# Redesigning a minibinder against ribosome-binding factor A

The target was ribosome-binding factor A from Gammaproteobacteria.

Target sequence: MPKEYARSERVAQMIIRHLAVILRNDVKDPRVSSLTVTDVEVTKDLRQAKVFVTTLSDDQVDIADTMEAVDKANGFLRRALAAVIDMRHCPSLIFSYDNSISEGARMSALIDKALNKRD

Starting binder: MSEDKDELKLQKALLKQIKQNLKKFKILKEILRNVPSEEIEEILKLLKKRAKKFVKRYKRRFGYNPEIEELIEEFEELEKQ

This is the structural model for those sequences.
Amino acid sequence: MPKEYARSERVAQMIIRHLAVILRNDVKDPRVSSLTVTDVEVTKDLRQAKVFVTTLSDDQVDIADTMEAVDKANGFLRRALAAVIDMRHCPSLIFSYDNSISEGARMSALIDKALNKRD
Amino acid sequence: MSEDKDELKLQKALLKQIKQNLKKFKILKEILRNVPSEEIEEILKLLKKRAKKFVKRYKRRFGYNPEIEELIEEFEELEKQ
Repeated sequence: MPKEYARSERVAQMIIRHLAVILRNDVKDPRVSSLTVTDVEVTKDLRQAKVFVTTLSDDQVDIADTMEAVDKANGFLRRALAAVIDMRHCPSLIFSYDNSISEGARMSALIDKALNKRD
Repeated sequence: MSEDKDELKLQKALLKQIKQNLKKFKILKEILRNVPSEEIEEILKLLKKRAKKFVKRYKRRFGYNPEIEELIEEFEELEKQ
């Protein structure tokens, strides 16, 4: 039998591709349509997908407001995904903001201070 | 299509993060060879976790890239020290 993590991984990649297109093409709210999907984690039973999103825009972004908008759009996004995904049951979606890329600059500053302290 | 521009942005951001994490990891490993520091060891653990996460995301979205494989090998060599 195929390994469950291989199925979950394939579903995650399928969701990443389709959601990226849906966000750009089918969403009018600029707070939502400007988001980039960084990762998707799918449960072993394939019923839930945690979707990690971030902004790569130069603009300042109110993260709490953006995630509220995404949560309100969840039903629309899942229905749009269900229409294009080749599965009997489309996973439910849980959106989470991924600040790991933006935290890189803050982490660099902390490291630089630690290095300068040694002087 | 419009998604190509956003996909390229993400690809560049992930590669940049992997390179920056490896560069910082190298510097901090060199410092630890000269001066013990628990604070730096904690930061190395964070850099390692971040680098592994970014590599996983890159491979899942964009597949094979020989530059990423070279960075992974360099990271693994540094971990052995």

All structures and binding effects here were computed, not measured in experiments.

## Trial 1: p.Leu10Ile/p.Leu47Ile

Two binder leucines became isoleucines. Leu10, in helix 1, had rested against target Thr36, Thr38 and Leu56, while Leu47, in helix 2, had grazed target Ile111.

Basically, the pair pushed predicted binding downward, and the starting design remained the current lead. The variant could not be placed reliably on the target. Isoleucine branches closer to the backbone, which may have spoiled the fit at either site.

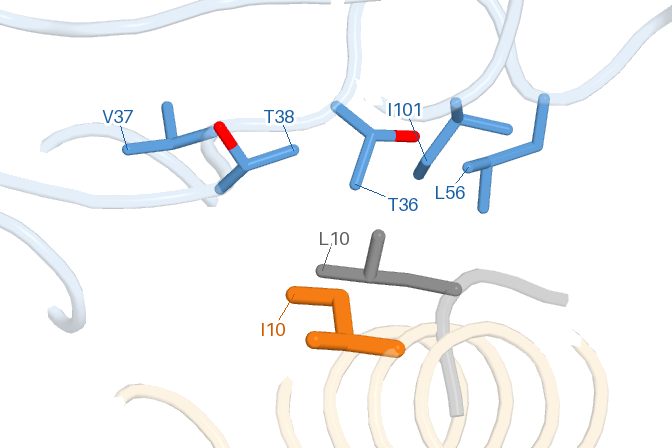
The p.Leu10Ile site, with the old side chain gray, the new one orange, and target residues including Thr36, Thr38 and Leu56 blue. Only one of the repeated predictions is pictured each time, with dashes for its possible hydrogen bonds; the description keeps to bonds found in a majority of the models.

## Trial 2: p.Ser2Asn/p.Arg50Lys

Binder Ser2 had no lasting partner, whereas Arg50, in helix 2, had hydrogen-bonded to the backbone of target Ser100.

The variant probably bound worse, according to the prediction, and was dropped. No dependable complex emerged. Lysine's shorter reach may have cost the backbone bond, though that change was not tested alone.

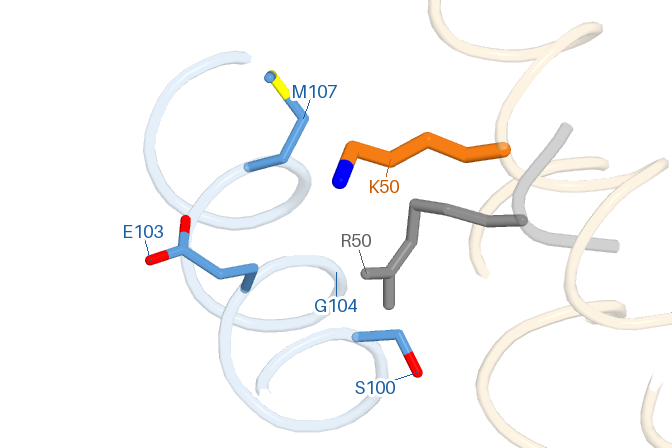
The p.Arg50Lys change near target Ser100, Glu103 and Met107.

## Trial 3: p.Glu3Asn/p.Ile40His/p.Arg57Leu/p.Arg60Lys

Binder Glu3 and Ile40 had only skimmed the target. In helix 2, Arg57 had formed salt bridges with target Asp39 and Asp98, and Arg60 with target Glu9 and Asp39.

As for these changes, the binder ended up with about the same predicted binding, and none was kept. Leu57 lost its bridges, while Lys60 retained the one to Asp39. Binder Lys53 took over bonds to target Asp98 and Ser100, perhaps compensating.

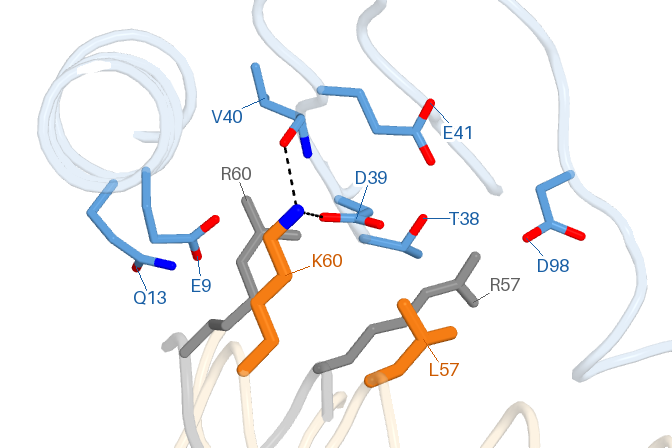
The p.Arg57Leu/p.Arg60Lys changes near target Glu9, Asp39 and Asp98.

## Trial 4: p.Glu3Tyr/p.Lys24Asn/p.Lys56Arg

Glu3, in the binder's opening loop, had brushed target Arg24 and Asn25. Binder Lys24 had hydrogen-bonded to target Ser108 and leaned on Ile111, while binder Lys56 had no regular partner.

Basically, the trio pushed predicted binding upward, giving a new current lead. Tyr3 lay against target Arg24, Asn24 kept the Ile111 contact, and Arg56 formed a salt bridge with target Asp39. Either aromatic packing or the added charge pair could have helped.

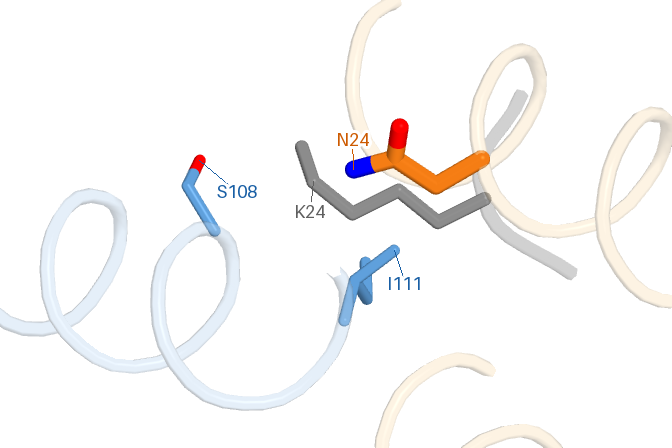
The p.Lys24Asn change beside target Ser108 and Ile111.

## Trial 5: p.Asp6Ala/p.Glu7Gln/p.Leu10Val/p.Glu39Tyr

Binder Asp6 and Glu7 had made only glancing contacts. Leu10 had sat against target Thr36 and Thr38, and binder Glu39 had met target Ala114 and paired with Lys117.

This variant probably bound worse, by the calculation, and was discarded. Its placement was uncertain. As in trial 1, a β-branched residue may have suited position 10 poorly, but removing Glu39's charge was another candidate.

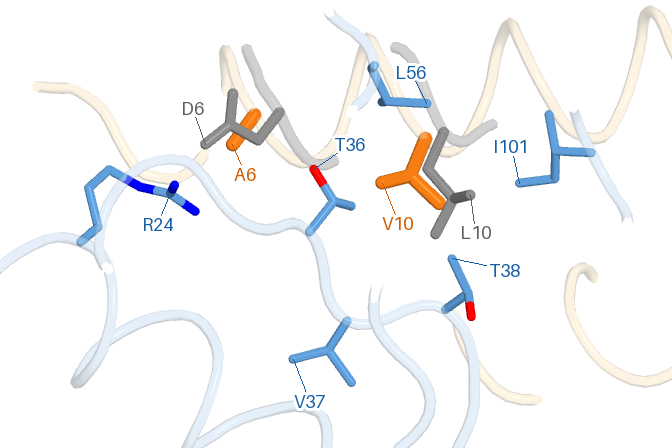
The p.Asp6Ala/p.Leu10Val changes near target Thr36, Thr38 and Leu56.

## Trial 6: p.Asn24Phe/p.Arg61Met

Binder Asn24 had touched target Ile111. Arg61, in helix 2, had lain against target Ile16 and hydrogen-bonded to the backbone of Val37.

As for this pair, modelled binding ended up weaker, so the current lead stood. Both isoleucine contacts survived, but the backbone bond vanished and binder Phe54 slipped off target Ile101. Neither change could be blamed individually.

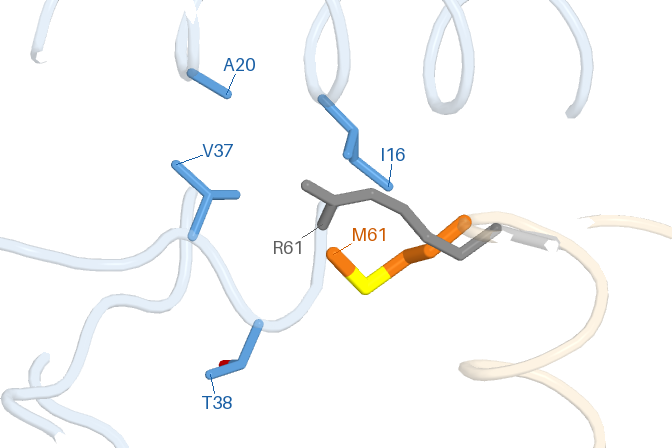
The p.Arg61Met change beside target Ile16 and Val37.

## Trial 7: p.Tyr3Glu/p.Phe54Trp/p.Arg56Trp

Binder Tyr3 had contacted target Arg24. In helix 2, Phe54 had covered target Ser100 and Ile101, and Arg56 had paired with target Asp39.

Basically, the set drove computed binding downward and was dropped. No trustworthy arrangement was found. Two bulky tryptophans may have crowded the interface, and position 56 could no longer form a salt bridge.

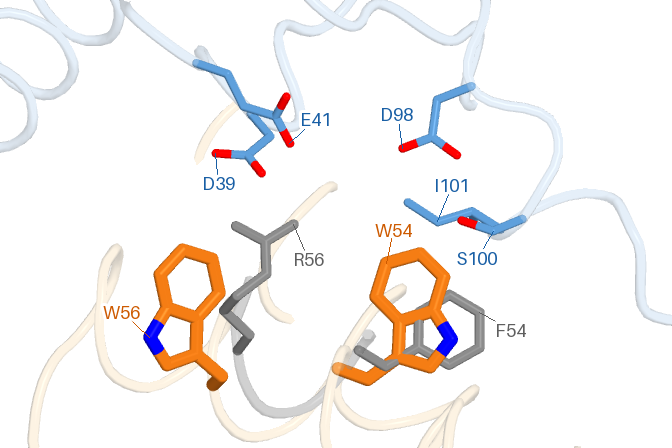
The p.Phe54Trp/p.Arg56Trp changes near target Asp39, Ser100 and Ile101.

## Trial 8: p.Leu47Arg/p.Arg61Lys

Binder Leu47 had nestled against target Met107, while Arg61 had engaged target Ile16 and the Val37 backbone.

The variant was predicted to bind far worse and was set aside. Its position on the target was unresolved, but forcing a charge against nonpolar Met107 was a plausible cause, since burying a charge strips away its water.

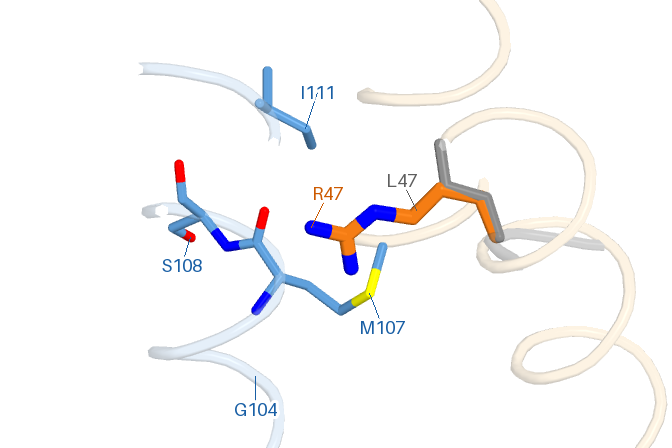
The p.Leu47Arg change, overlaid on the earlier design's pose, near target Met107 and Ile111.

## Trial 9: p.Asp6Lys/p.Asn34Glu/p.Arg60Lys/p.Arg61Met

Binder Asp6 had grazed target Leu56, and binder Asn34 had no steady partner. Arg60 had bonded to target Glu9, Asp39 and the Val40 backbone, while Arg61 had engaged target Ile16 and Val37.

As for this combination, the binder ended up with better predicted binding and became the current lead. Lys6 hydrogen-bonded to the backbones of target Ser33 and Leu35, Lys60 preserved arginine's bonds, and Met61 touched target Ile16 and Thr38. Glu34 stayed uninvolved. Lysine's amine suits backbone carbonyls, making Lys6 a plausible but unproven contributor.

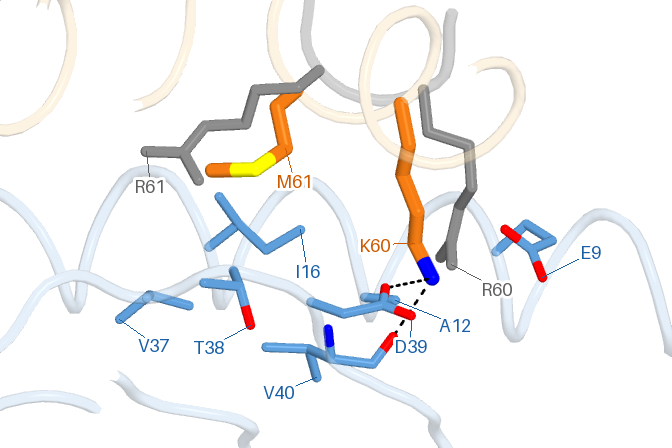
The p.Arg60Lys/p.Arg61Met changes near target Glu9, Ile16 and Asp39.

## Trial 10: p.Ala13Gln/p.Lys53Met

Binder Ala13, in helix 1, had scarcely reached target Ile101, and Lys53, in helix 2, had skimmed target Ser100.

Basically, the pair moved expected binding upward, and both changes joined the current lead. Gln13 now pressed against Ile101 and Met53 against Ser100, suggesting a snugger fit around this end of the target helix.

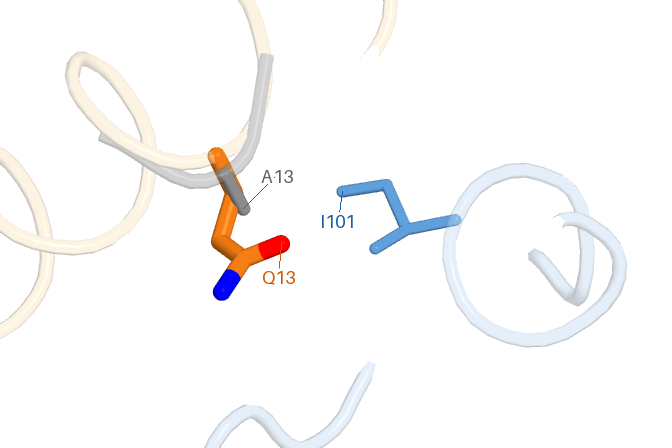
The p.Ala13Gln change beside target Ile101.

## Trial 11: p.Glu7Asn/p.Leu14Ile/p.Gln17Pro

These helix 1 residues had made faint contacts: Glu7 with target Ala20, Leu14 with target Ile101, and Gln17 with target Ile101 and Gly104.

The variant bound far worse in the prediction and was rejected. None of the replacements held a contact, and binder Asp4 lost its salt bridge to target Arg24. Proline, lacking a backbone amide hydrogen, likely disturbed the helix.

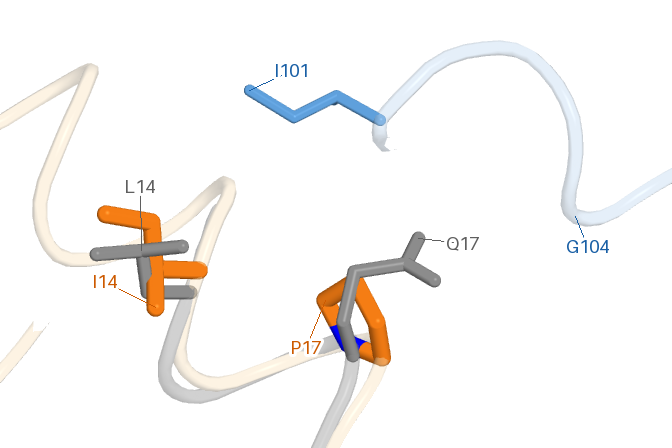
The p.Leu14Ile/p.Gln17Pro changes near target Ile101 and Gly104.

## Trial 12: p.Tyr3Trp/p.Leu28Ala

Binder Tyr3 by now had no stable partner, while Leu28, in helix 1, had rested on target Ile111 and Leu115.

As for these two changes, predicted binding ended up stronger, and both were carried forward. Trp3 lay against target Arg17, Ala28 merely brushed Ile111, and binder Gln20 and Asn24 gained hydrogen bonds to target Ser108. Tryptophan's broad ring suits arginine, and the smaller alanine may have let helix 1 resettle.

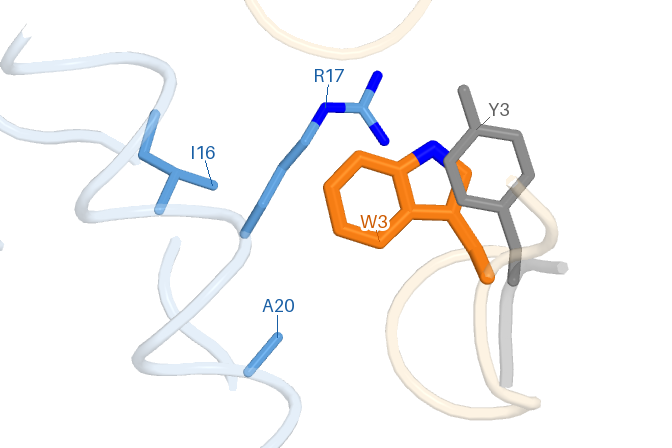
The p.Tyr3Trp change near target Ile16, Arg17 and Ala20.

## Trial 13: p.Trp3Leu/p.Lys9Val/p.Lys60Leu/p.Met61Glu

Binder Trp3, Lys9 and Met61 had contacted target Arg17, Leu56 and Ile16, respectively. Lys60 had bridged target Glu9 and Asp39.

Basically, the set pushed predicted binding sharply downward and was discarded. No convincing complex formed. Removing a positive charge and adding a negative one near the target's acidic patch may have turned attraction into repulsion.

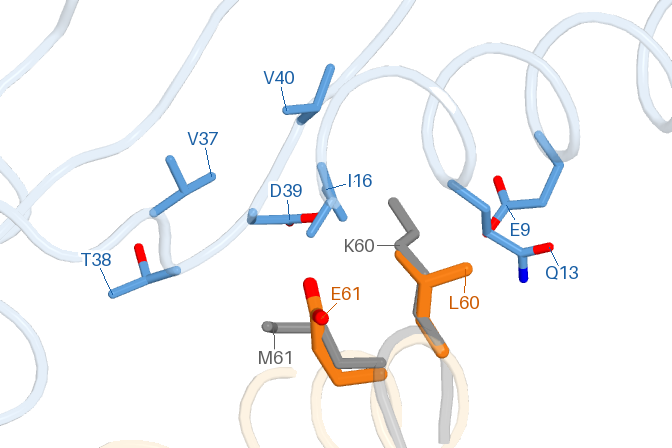
The p.Lys60Leu/p.Met61Glu changes, overlaid on the earlier design's pose, near target Glu9, Ile16 and Asp39.

## Trial 14: p.Met1His/p.Ile68Leu

Binder Met1 had lightly touched target Arg17 and Val21, and Ile68, in helix 3, had no consistent target contact.

The variant probably bound about equally, as modelled, and was not adopted. His1 only grazed Arg17 and Leu68 found no partner, suggesting that both sites were peripheral.

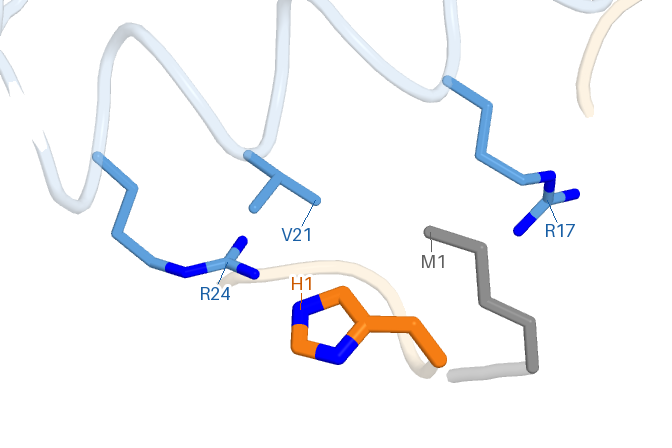
The p.Met1His change near target Arg17, Val21 and Arg24.

## Trial 15: p.Ile31Met/p.Arg50Asn/p.Met53His/p.Arg57Tyr

Binder Ile31 had touched target Ala114 and Leu115, and binder Met53 had covered target Ser100. Arg50 had paired with target Glu103, and Arg57 with target Asp39 and Asp98.

As for this group, computed binding ended up far weaker, and the current lead stayed. Met31 reached target Arg118, Asn50 kept a bond to the Ser100 backbone, His53 bonded to Asp98, and Tyr57 shifted to target Ile16, Val37 and Thr38. These contacts apparently could not offset the lost salt bridges and the loosening at binder Lys6 and Leu10.

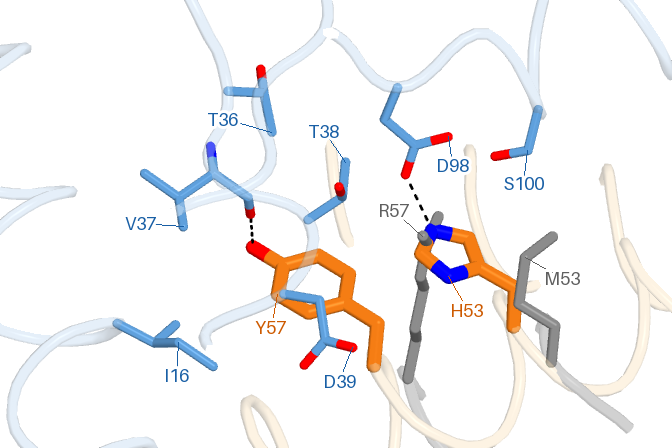
The p.Met53His/p.Arg57Tyr changes near target Val37, Asp39, Asp98 and Ser100.

## Trial 16: p.Glu41Leu/p.Gln81Met

Neither binder Glu41, in helix 2, nor the terminal Gln81 had steadily touched the target.

Basically, the pair left predicted binding about where it was and was not kept. Binder Gln17 gained a bond to the backbone of target Ile101, but both new side chains stayed off the interface, probably explaining the flat result.

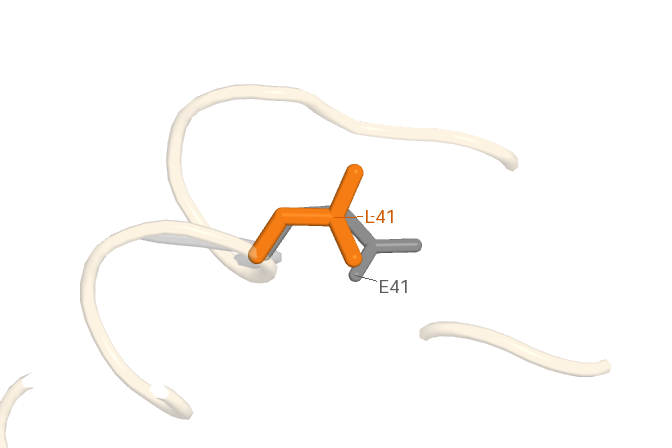
The p.Glu41Leu change, with no target residue close enough to draw.

## The final design

The best design came from trial 12 and built on trials 4, 9 and 10. It was predicted to bind far better than the start, with a confidently modelled interface.

Final binder: MSWDKKELKLQKQLLKQIKQNLKNFKIAKEILREVPSEEIEEILKLLKKRAKMFVRRYKKMFGYNPEIEELIEEFEELEKQ

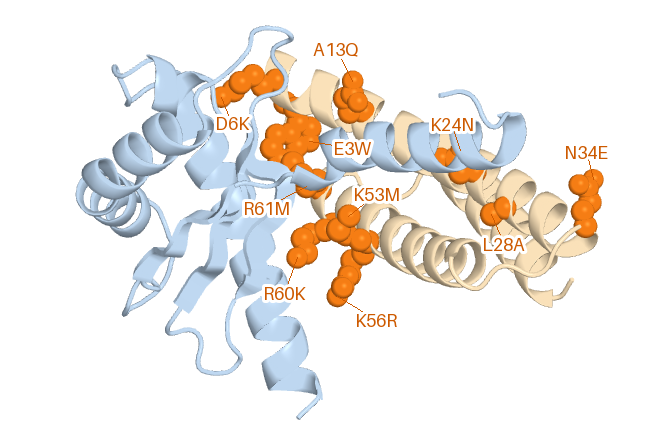
The final complex, with the target pale blue, the binder pale orange, and side chains that differ from the start as orange spheres.

## What this target wants from a binder

The predictions favored positive charge along binder helix 2: Arg50 for target Glu103, Arg57 for target Asp39 and Asp98, and lysine or arginine at 60 for target Glu9 and Asp39. Nonpolar side chains filled in around them, with Ile43 on target Ile111, Leu46 and Leu47 on target Met107, Met53 and Phe54 on target Ser100, and Met61 on target Ile16.

In the binder's opening loop and helix 1, they favored an aromatic ring at 3, lysines at 6 and 9 to bond with target backbone, and leucine at 10 against target Thr36 and Thr38. Neutral amides at 13, 17, 20 and 24 lined target Ile101 and Ser108, and isoleucines at 27 and 31 covered the patch around target Leu115.

The predictions disfavored designs with proline in helix 1, β-branching at 10, charge at 47, tryptophans at 54 and 56, or much less positive charge facing the acidic residues. Because every trial combined changes, these single-position preferences remain inferences.